Designing a nanobody against a Mut7-C RNAse domain-containing protein

A tyrosine on a helix, flanked by an isoleucine and a lysine, is the landmark of this site. It belongs to a Mut7-C RNAse domain-containing protein from Roseivirga, and the sequence shown may be just one domain of that protein.

Target: MRCSSGKIQYDSQQLAEDALIDQHIYKGFAEHQGPQNVYECRDCGYWHMTSKNAERLPRLQEMIDSGEMRKKQQASQWERRF

Starting nanobody: QVQLVESGGGLVQPGGRLRLSCAASGFDFGGFILQWYRQSPGTERELVAAILIFLGKTDYGDSVKGRFTISRDNAKTTVYLEMNSLKPEDTATYYCSAAHFDEEYWGRGTQVTVSS

Folding the sequences together gives this model.
């Protein structure tokens, strides 16, 4: 289901955050590419991803700072080599 | 062409079990969230279960936690919902949905009826 904004509706904050992390790993986004955070939409009440805001999702930032995002992205590229 | 095809619905007695399947084709399956929603007439849809296909992480609605299990078979590009200990309140049309950032697809639904 889509919001009037055209964005996909996620049922919970946790689901939206998990999806965001999964997409970064799967797509191999560089640090400032792709969706950066999630928010609760006051118009539809569901959660959306956003590519632009003043603050990056803390979980994403922590994974970037620790090097874990890069490691998971590299593992993802290896698993998809067919 | 994108397709999501649900199957496995039917009539079952309380306490029974069913296994739903959602066969996906026409898109990059591994990059999506696959979700089961359910809806009864006159109500809003309810998220039943979700699985992040790449990472395998799962999530469940509170009303089904402990009774339902979502799983995936990436080789068959298929997601399953195993439903155990079924109750009359689980009666609904169950829909498979696939989502990725700005893409979203829905199946036609499969009916599950739990009745004596």
């Amino acid at each position: 289901m889509r919001c009037s904004s055209g964005k996909i509706q996620y049922d919970s904050q946790q689901l939206a955050e998990d999806a965001l992390i999964d997409q970064h790993i799967y797509k191999g986004f560089a640090e400032h590419q792709g969706p950066q955070n999630v928010y609760e939409c006051r118009d539809c009440g569901y959660w959306h991803m956003t590519s632009k805001n003043a603050e990056r999702l803390p979980r994403l930032q922590e994974m970037i700072d620790s090097g874990e995002m890069r490691k998971k992205q590299q593992a993802s590229q290896w698993e998809r080599r067919f | 062409q994108v397709q999501l095809v649900e199957s496995g619905g039917g009539l079952v007695q309380p306490g029974g079990r069913l296994r739903l399947s959602c066969a996906a084709s026409g898109f990059d399956f591994g990059g999506f969230i696959l979700q089961w929603y359910r809806q009864s007439p006159g109500t809003e849809r309810e998220l039943v279960a979700a699985i992040l296909i790449f990472l395998g992480k799962t999530d469940y609605g509170d009303s089904v936690k402990g009774r339902f299990t979502i799983s995936r078979d990436n080789a068959k590009t298929t997601v399953y919902l195993e439903m155990n200990s079924l109750k009359p309140e689980d009666t609904a049309t169950y829909y498979c949905s696939a989502a990725h950032f700005d893409e979203e697809y829905w199946g036609r639904g499969t009916q599950v009826t739990v009745s004596s």

All structures and binding effects here are computed, not measured, and they may be mistaken. Positions run sequentially along each chain, with no antibody numbering scheme. Each step edits the template, the best nanobody so far, and is compared with it.

Step 1. Two CDR1 edits come together: G to S at position 31 and I to V at position 33. G31 only grazes the target's Y26, as I33 does its Y10. The pair underperforms in silico and is dropped. No reliable pose emerges, and neither edit can be blamed individually.

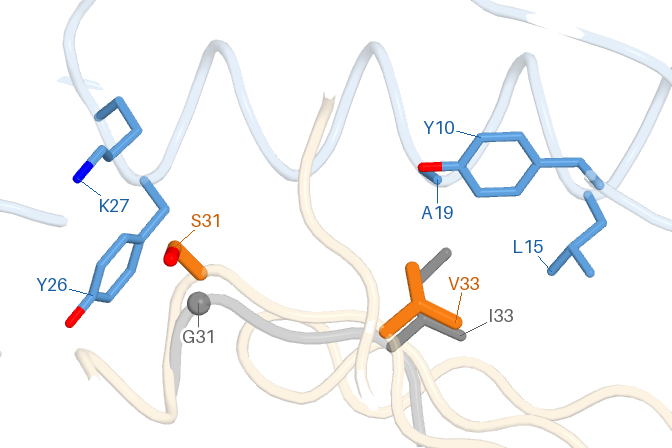
G to S at position 31 and I to V at position 33 near target Y10 and Y26, with old side chains gray, new ones orange and target residues blue. Dashes in these pictures mark polar contacts in a single prediction; some don't hold up in repeat predictions, and the text doesn't count them.

Step 2. The edits are G to M at position 30 and E to W at position 104. G30 brushes target Y26, while E104 lies against target M1 and I8 and hydrogen-bonds to the M1 backbone. Predicted binding is about unchanged, so the template stays. M30 rests on Y26 and W104 on target I8 and Q9, but both W104 and the binder's R45 are out of contact with M1. Gains and losses may cancel.

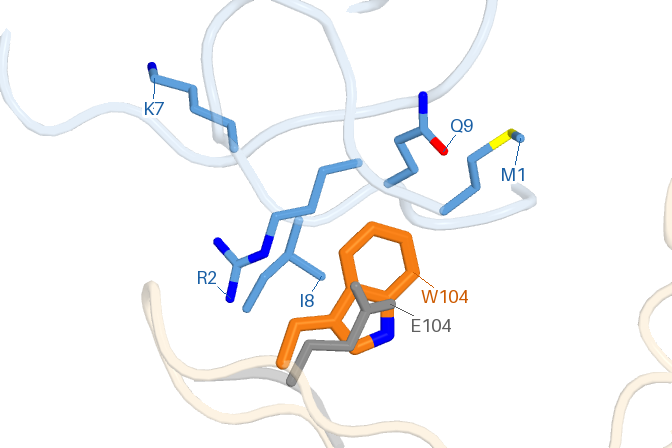
E to W at position 104, with target M1, I8 and Q9.

Step 3. A single edit, G to Y at position 31, puts a large ring where glycine skims target Y26. It is predicted to weaken binding and is not kept. The complex cannot be modelled with confidence, perhaps because the ring has no room.

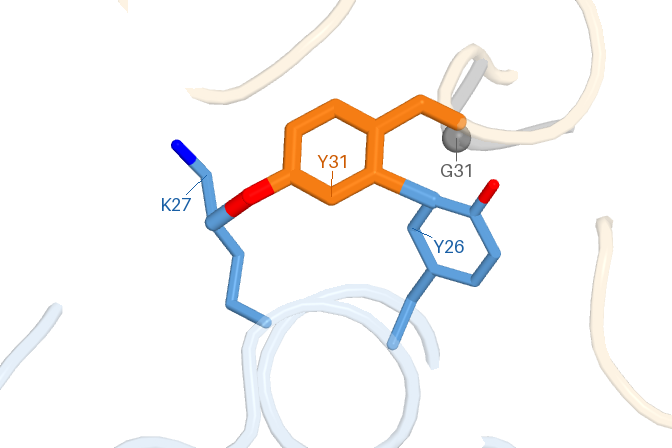
G to Y at position 31, beside target Y26 and K27.

Step 4. G to S at position 31 now appears alone, a much smaller addition next to target Y26. This variant underperforms in silico and is discarded, again without a dependable pose. Serine is thus enough for a loss without the valine of step 1. Glycine may allow a close approach or a backbone shape that other residues disfavor.

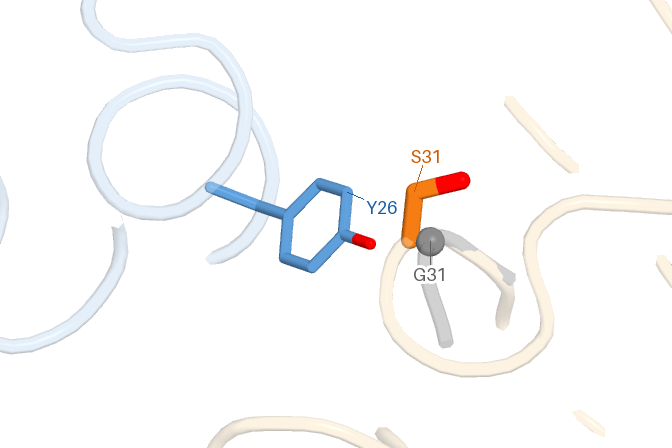
G to S at position 31, beside target Y26.

Step 5. G to L at position 31, by target Y26, accompanies L to R at position 52 in CDR2. L52 lies across the target's helical D18, A19 and D22. Weaker binding is predicted, and the template stands. Arginine might seem suited to the aspartates, but with no trustworthy pose and position 31 also changed, its own effect is unknown.

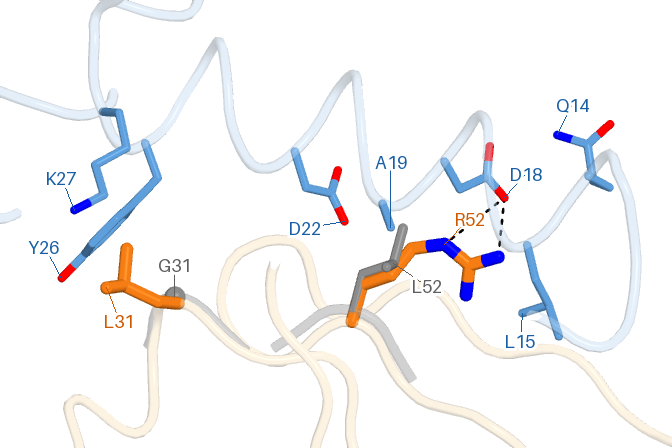
G to L at position 31 and L to R at position 52, with target D18, A19, D22 and Y26.

Step 6. Two CDR3 charges are reversed: D to R at position 102 and E to K at position 104. The D102 backbone hydrogen-bonds to target R2, and E104 holds target M1 and I8. The variant underperforms in silico and is set aside. It has no convincing pose, though repulsion from the target's positively charged N-terminal end is a plausible cause.

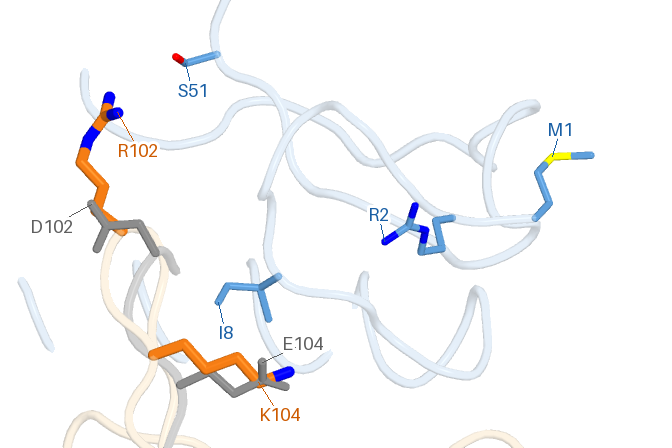
D to R at position 102 and E to K at position 104, with target M1, R2 and I8.

Step 7. The edits are I to L at position 33, F to L at position 54 and D to S at position 59. I33 and D59 scarcely reach target Y10 and S12, respectively, while F54 sits on target I25, Y26 and S76. The combination is predicted to strengthen binding greatly and becomes the template. L33 nestles against target Y10 and L15, L54 trades S76 for target D22, and S59 grazes L15. Better hydrophobic packing may help, as may removing an acid near an acidic helix, but the credit cannot be divided.

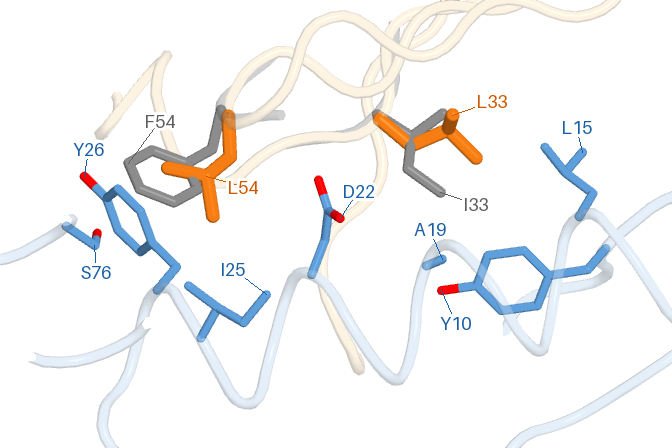
I to L at position 33 and F to L at position 54, with target Y10, L15, D22, I25 and Y26.

Step 8. G to L at position 31, next to target Y26, is paired with L to V at position 33, shortening the side chain that meets target Y10 and L15. The pair underperforms badly in silico, so L33 and G31 remain. No pose is reliable. Valine may fall short of the hydrophobic patch, although losing the glycine could account for the result.

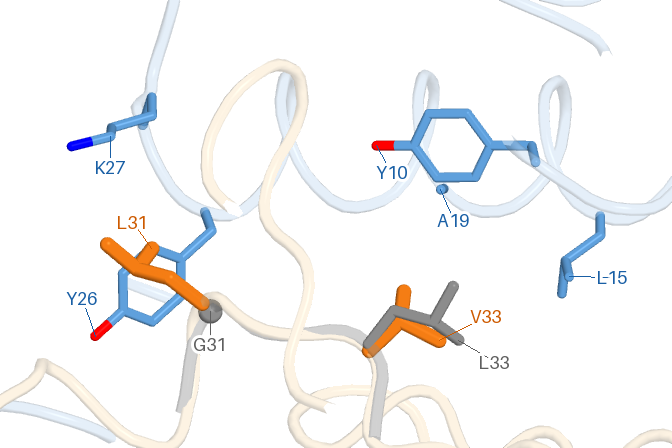
G to L at position 31 and L to V at position 33, laid onto the template's pose near target Y10, L15 and Y26.

Step 9. Q to W at position 35 enlarges a CDR1 residue that hardly touches target L15. The prediction is much weaker binding, and the edit is dropped. W35 does press on target Y10 and L15, but the binder's R45 loses its hydrogen bond to target Q9, and its H100 moves from target Q23 and K27 to Y26. The bulky ring seems to displace contacts elsewhere.

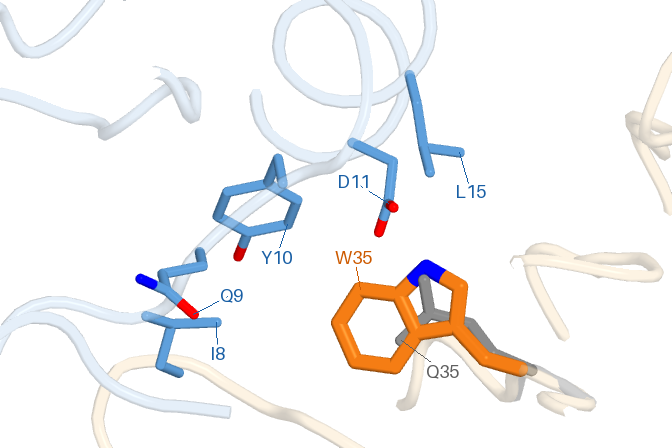
Q to W at position 35, with target Q9, Y10 and L15.

Step 10. This step combines D to S at position 28, G to S at position 31 and L to G at position 54. D28 rests on target Y26 and hydrogen-bonds to it, G31 skims it, and L54 covers target D22, I25 and Y26. The set underperforms heavily in silico and is not retained. S28 keeps the hydrogen bond and S31 leans on Y26, but G54 offers only a backbone bond to D22, and the binder's R45 releases target Q9. Lost packing probably contributes, though no edit is isolated.

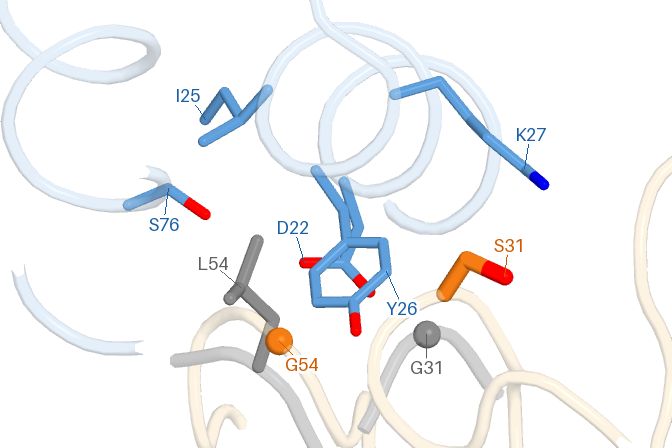
G to S at position 31 and L to G at position 54, with target D22, I25 and Y26.

Step 11. F to Y at position 101 adds a hydroxyl to the CDR3 ring lying on target P35. The variant performs about level with the template in silico, so phenylalanine stays. Y101 keeps P35 and also meets target Q23. The hydroxyl gains no hydrogen bond, which may be why it matters little.

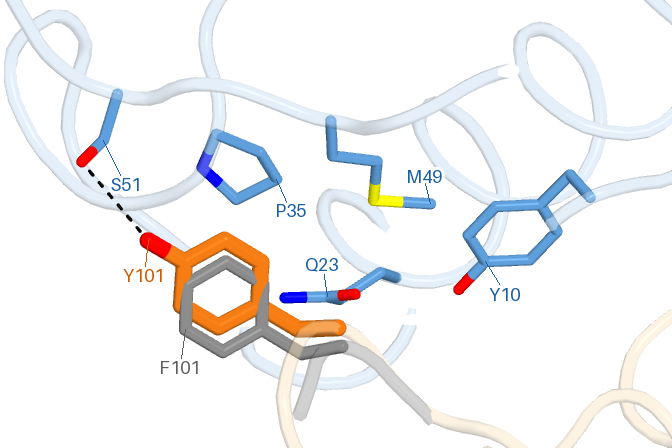
F to Y at position 101, with target Q23 and P35.

Step 12. The edits are L to K at position 55 and H to D at position 100. L55 has only glancing contact with target D22 and I25 in this template, while H100 lies against target Q23 and K27. Together they outperform the template in silico and are carried forward. K55 forms a salt bridge with D22, despite the target's K72 nearby. D100 pairs with K27 and makes a backbone hydrogen bond to target Y10, and the backbone of binder G31 now bonds to Q23. Charge matching is a likely reason, but either edit could dominate.

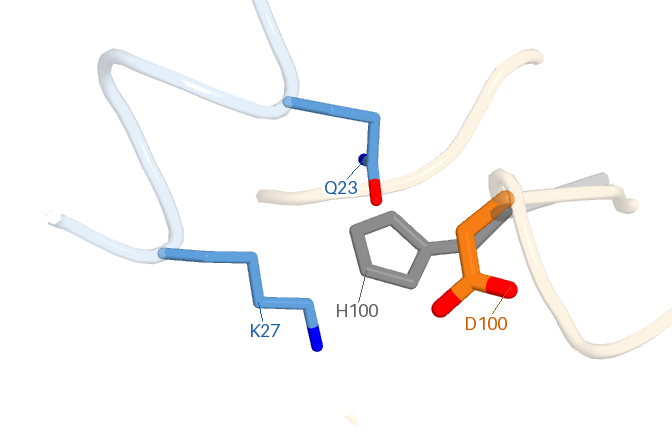
H to D at position 100, with target Q23 and K27.

Step 13. L to K at position 54 comes with E to R at position 104. L54 covers target D22, I25 and Y26, and E104 engages target M1 and I8. The edits are predicted to weaken binding, leaving the template in place. Both new side chains make only faint contact, K54 with target D22 and E79, and R104 with target K7 and I8. A new salt bridge from binder D28 to target R80 apparently cannot offset the lost packing.

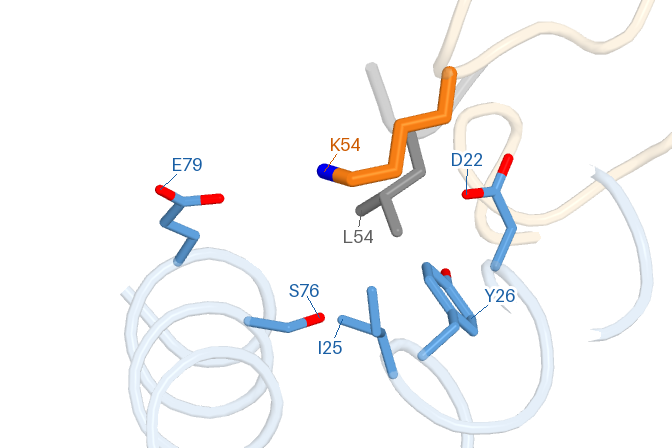
L to K at position 54, with target D22, I25, Y26 and E79.

Step 14. G to M at position 31 gives a flexible side chain to the residue whose backbone bonds to target Q23. It underperforms by a wide margin in silico and is discarded. No credible pose results. Since small, aromatic and flexible replacements all lose ground, the position probably depends on glycine's compactness or backbone freedom.

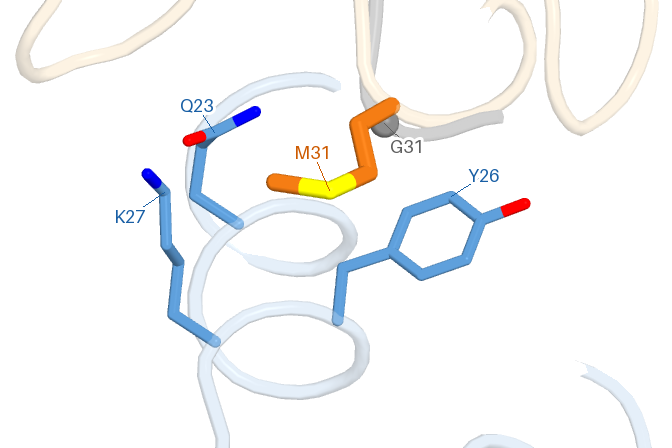
G to M at position 31, with target Q23, Y26 and K27.

Step 15. The edits are L to V at position 52 and F to E at position 101. L52 rests on target D18 and A19, while F101 spans target Q23, F29 and P35, with a backbone hydrogen bond to Q23. Predicted binding weakens sharply, and neither edit is kept. V52 swaps A19 for target D22, E101 retains only P35, and the binder's K55 loses its salt bridge. Putting a charge in place of a well-packed ring is a likely cost, though valine may share the blame.

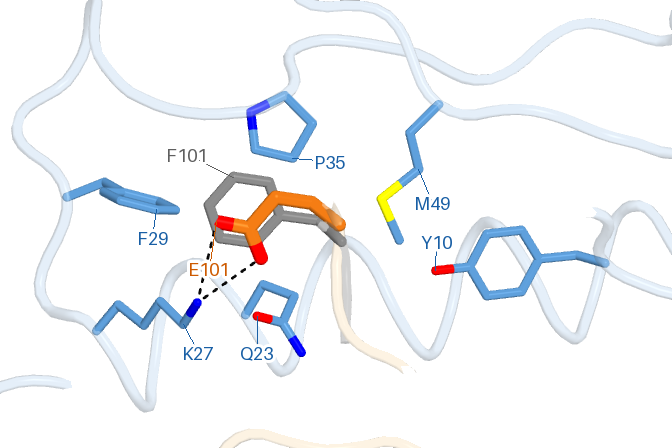
F to E at position 101, with target Q23, F29 and P35.

Step 16. L to Y at position 54 changes the side chain over target D22, I25 and Y26. The edit outperforms the template in silico and is adopted. Y54 lies on I25, Y26 and target S76, and hydrogen-bonds to S76 and target E79. The binder's K55 switches from D22 to E79, away from target K72. Tyrosine appears to suit this spot by covering hydrophobic surface while reaching polar partners on another helix.

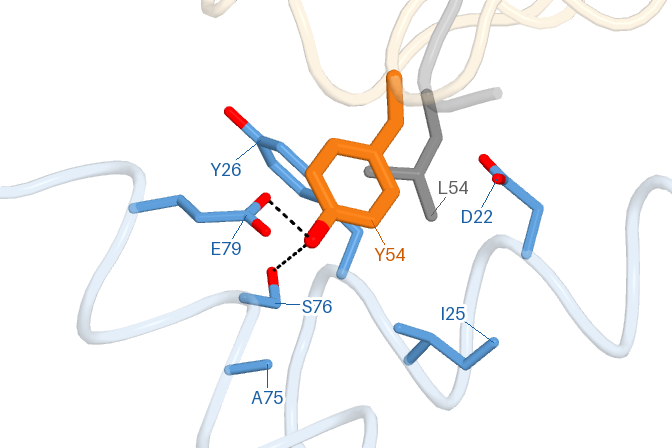
L to Y at position 54, with target I25, Y26, S76 and E79.

Step 17. D to F at position 100 replaces the residue that pairs with target K27 and bonds through its backbone to target Y10. Predicted binding stays much the same, so aspartate remains. F100 settles against target Q23, K27 and F29, and neighboring CDR3 backbone bonds to Q23 and Y10, while the binder's Y54 and R45 lose hydrogen bonds to target S76 and Q9. The new contacts seem to balance those given up.

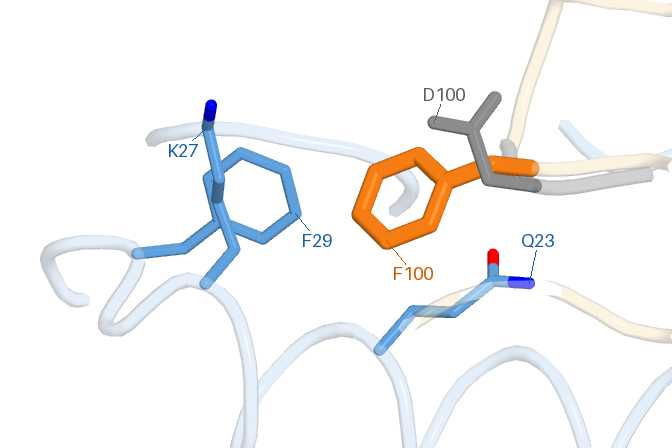
D to F at position 100, with target Q23, K27 and F29.

The best design overall comes from step 16 and carries L33, Y54, K55, S59 and D100. It far outperforms the starting nanobody in silico, and its interface is modelled with confidence.

Final nanobody: QVQLVESGGGLVQPGGRLRLSCAASGFDFGGFLLQWYRQSPGTERELVAAILIYKGKTSYGDSVKGRFTISRDNAKTTVYLEMNSLKPEDTATYYCSAADFDEEYWGRGTQVTVSS

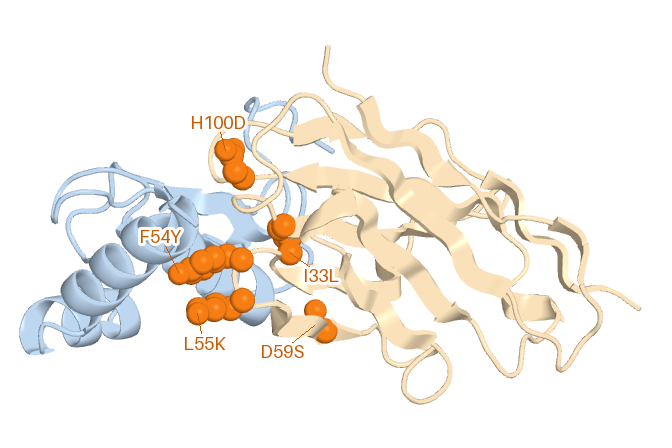
The final complex, with the target pale blue, the binder pale orange and side chains that differ from the start as orange spheres.

Along the target's helix from L15 to K27, the predictions favor close packing bordered by matched charges. Binder position 31 needs glycine, and position 54 does best with tyrosine, which covers target I25 and Y26 and bonds to S76 and E79. Binder D28 also holds Y26. Leucine fits position 33, over target Y10 and L15, and position 52, over target D18, A19 and D22. Binder K55 and K57 pair with target E79 and D18. The support for L33, K55 and S59 comes only from combined edits.

In CDR3, the predictions favor an aromatic ring at position 101, against target P35, and accept either aspartate or phenylalanine at position 100, beside target K27. The binder's D102, E104 and framework residues Y37, R45, L47 and W106 hold the target's N-terminal stretch, from M1 to D11.

The predictions argue against any side chain at binder position 31 and against tryptophan at position 35. Less certainly, since these edits come in combinations, they disfavor positive charge at positions 102 and 104, shortening the leucines at 33 and 52, glycine or lysine at 54, and glutamate at 101.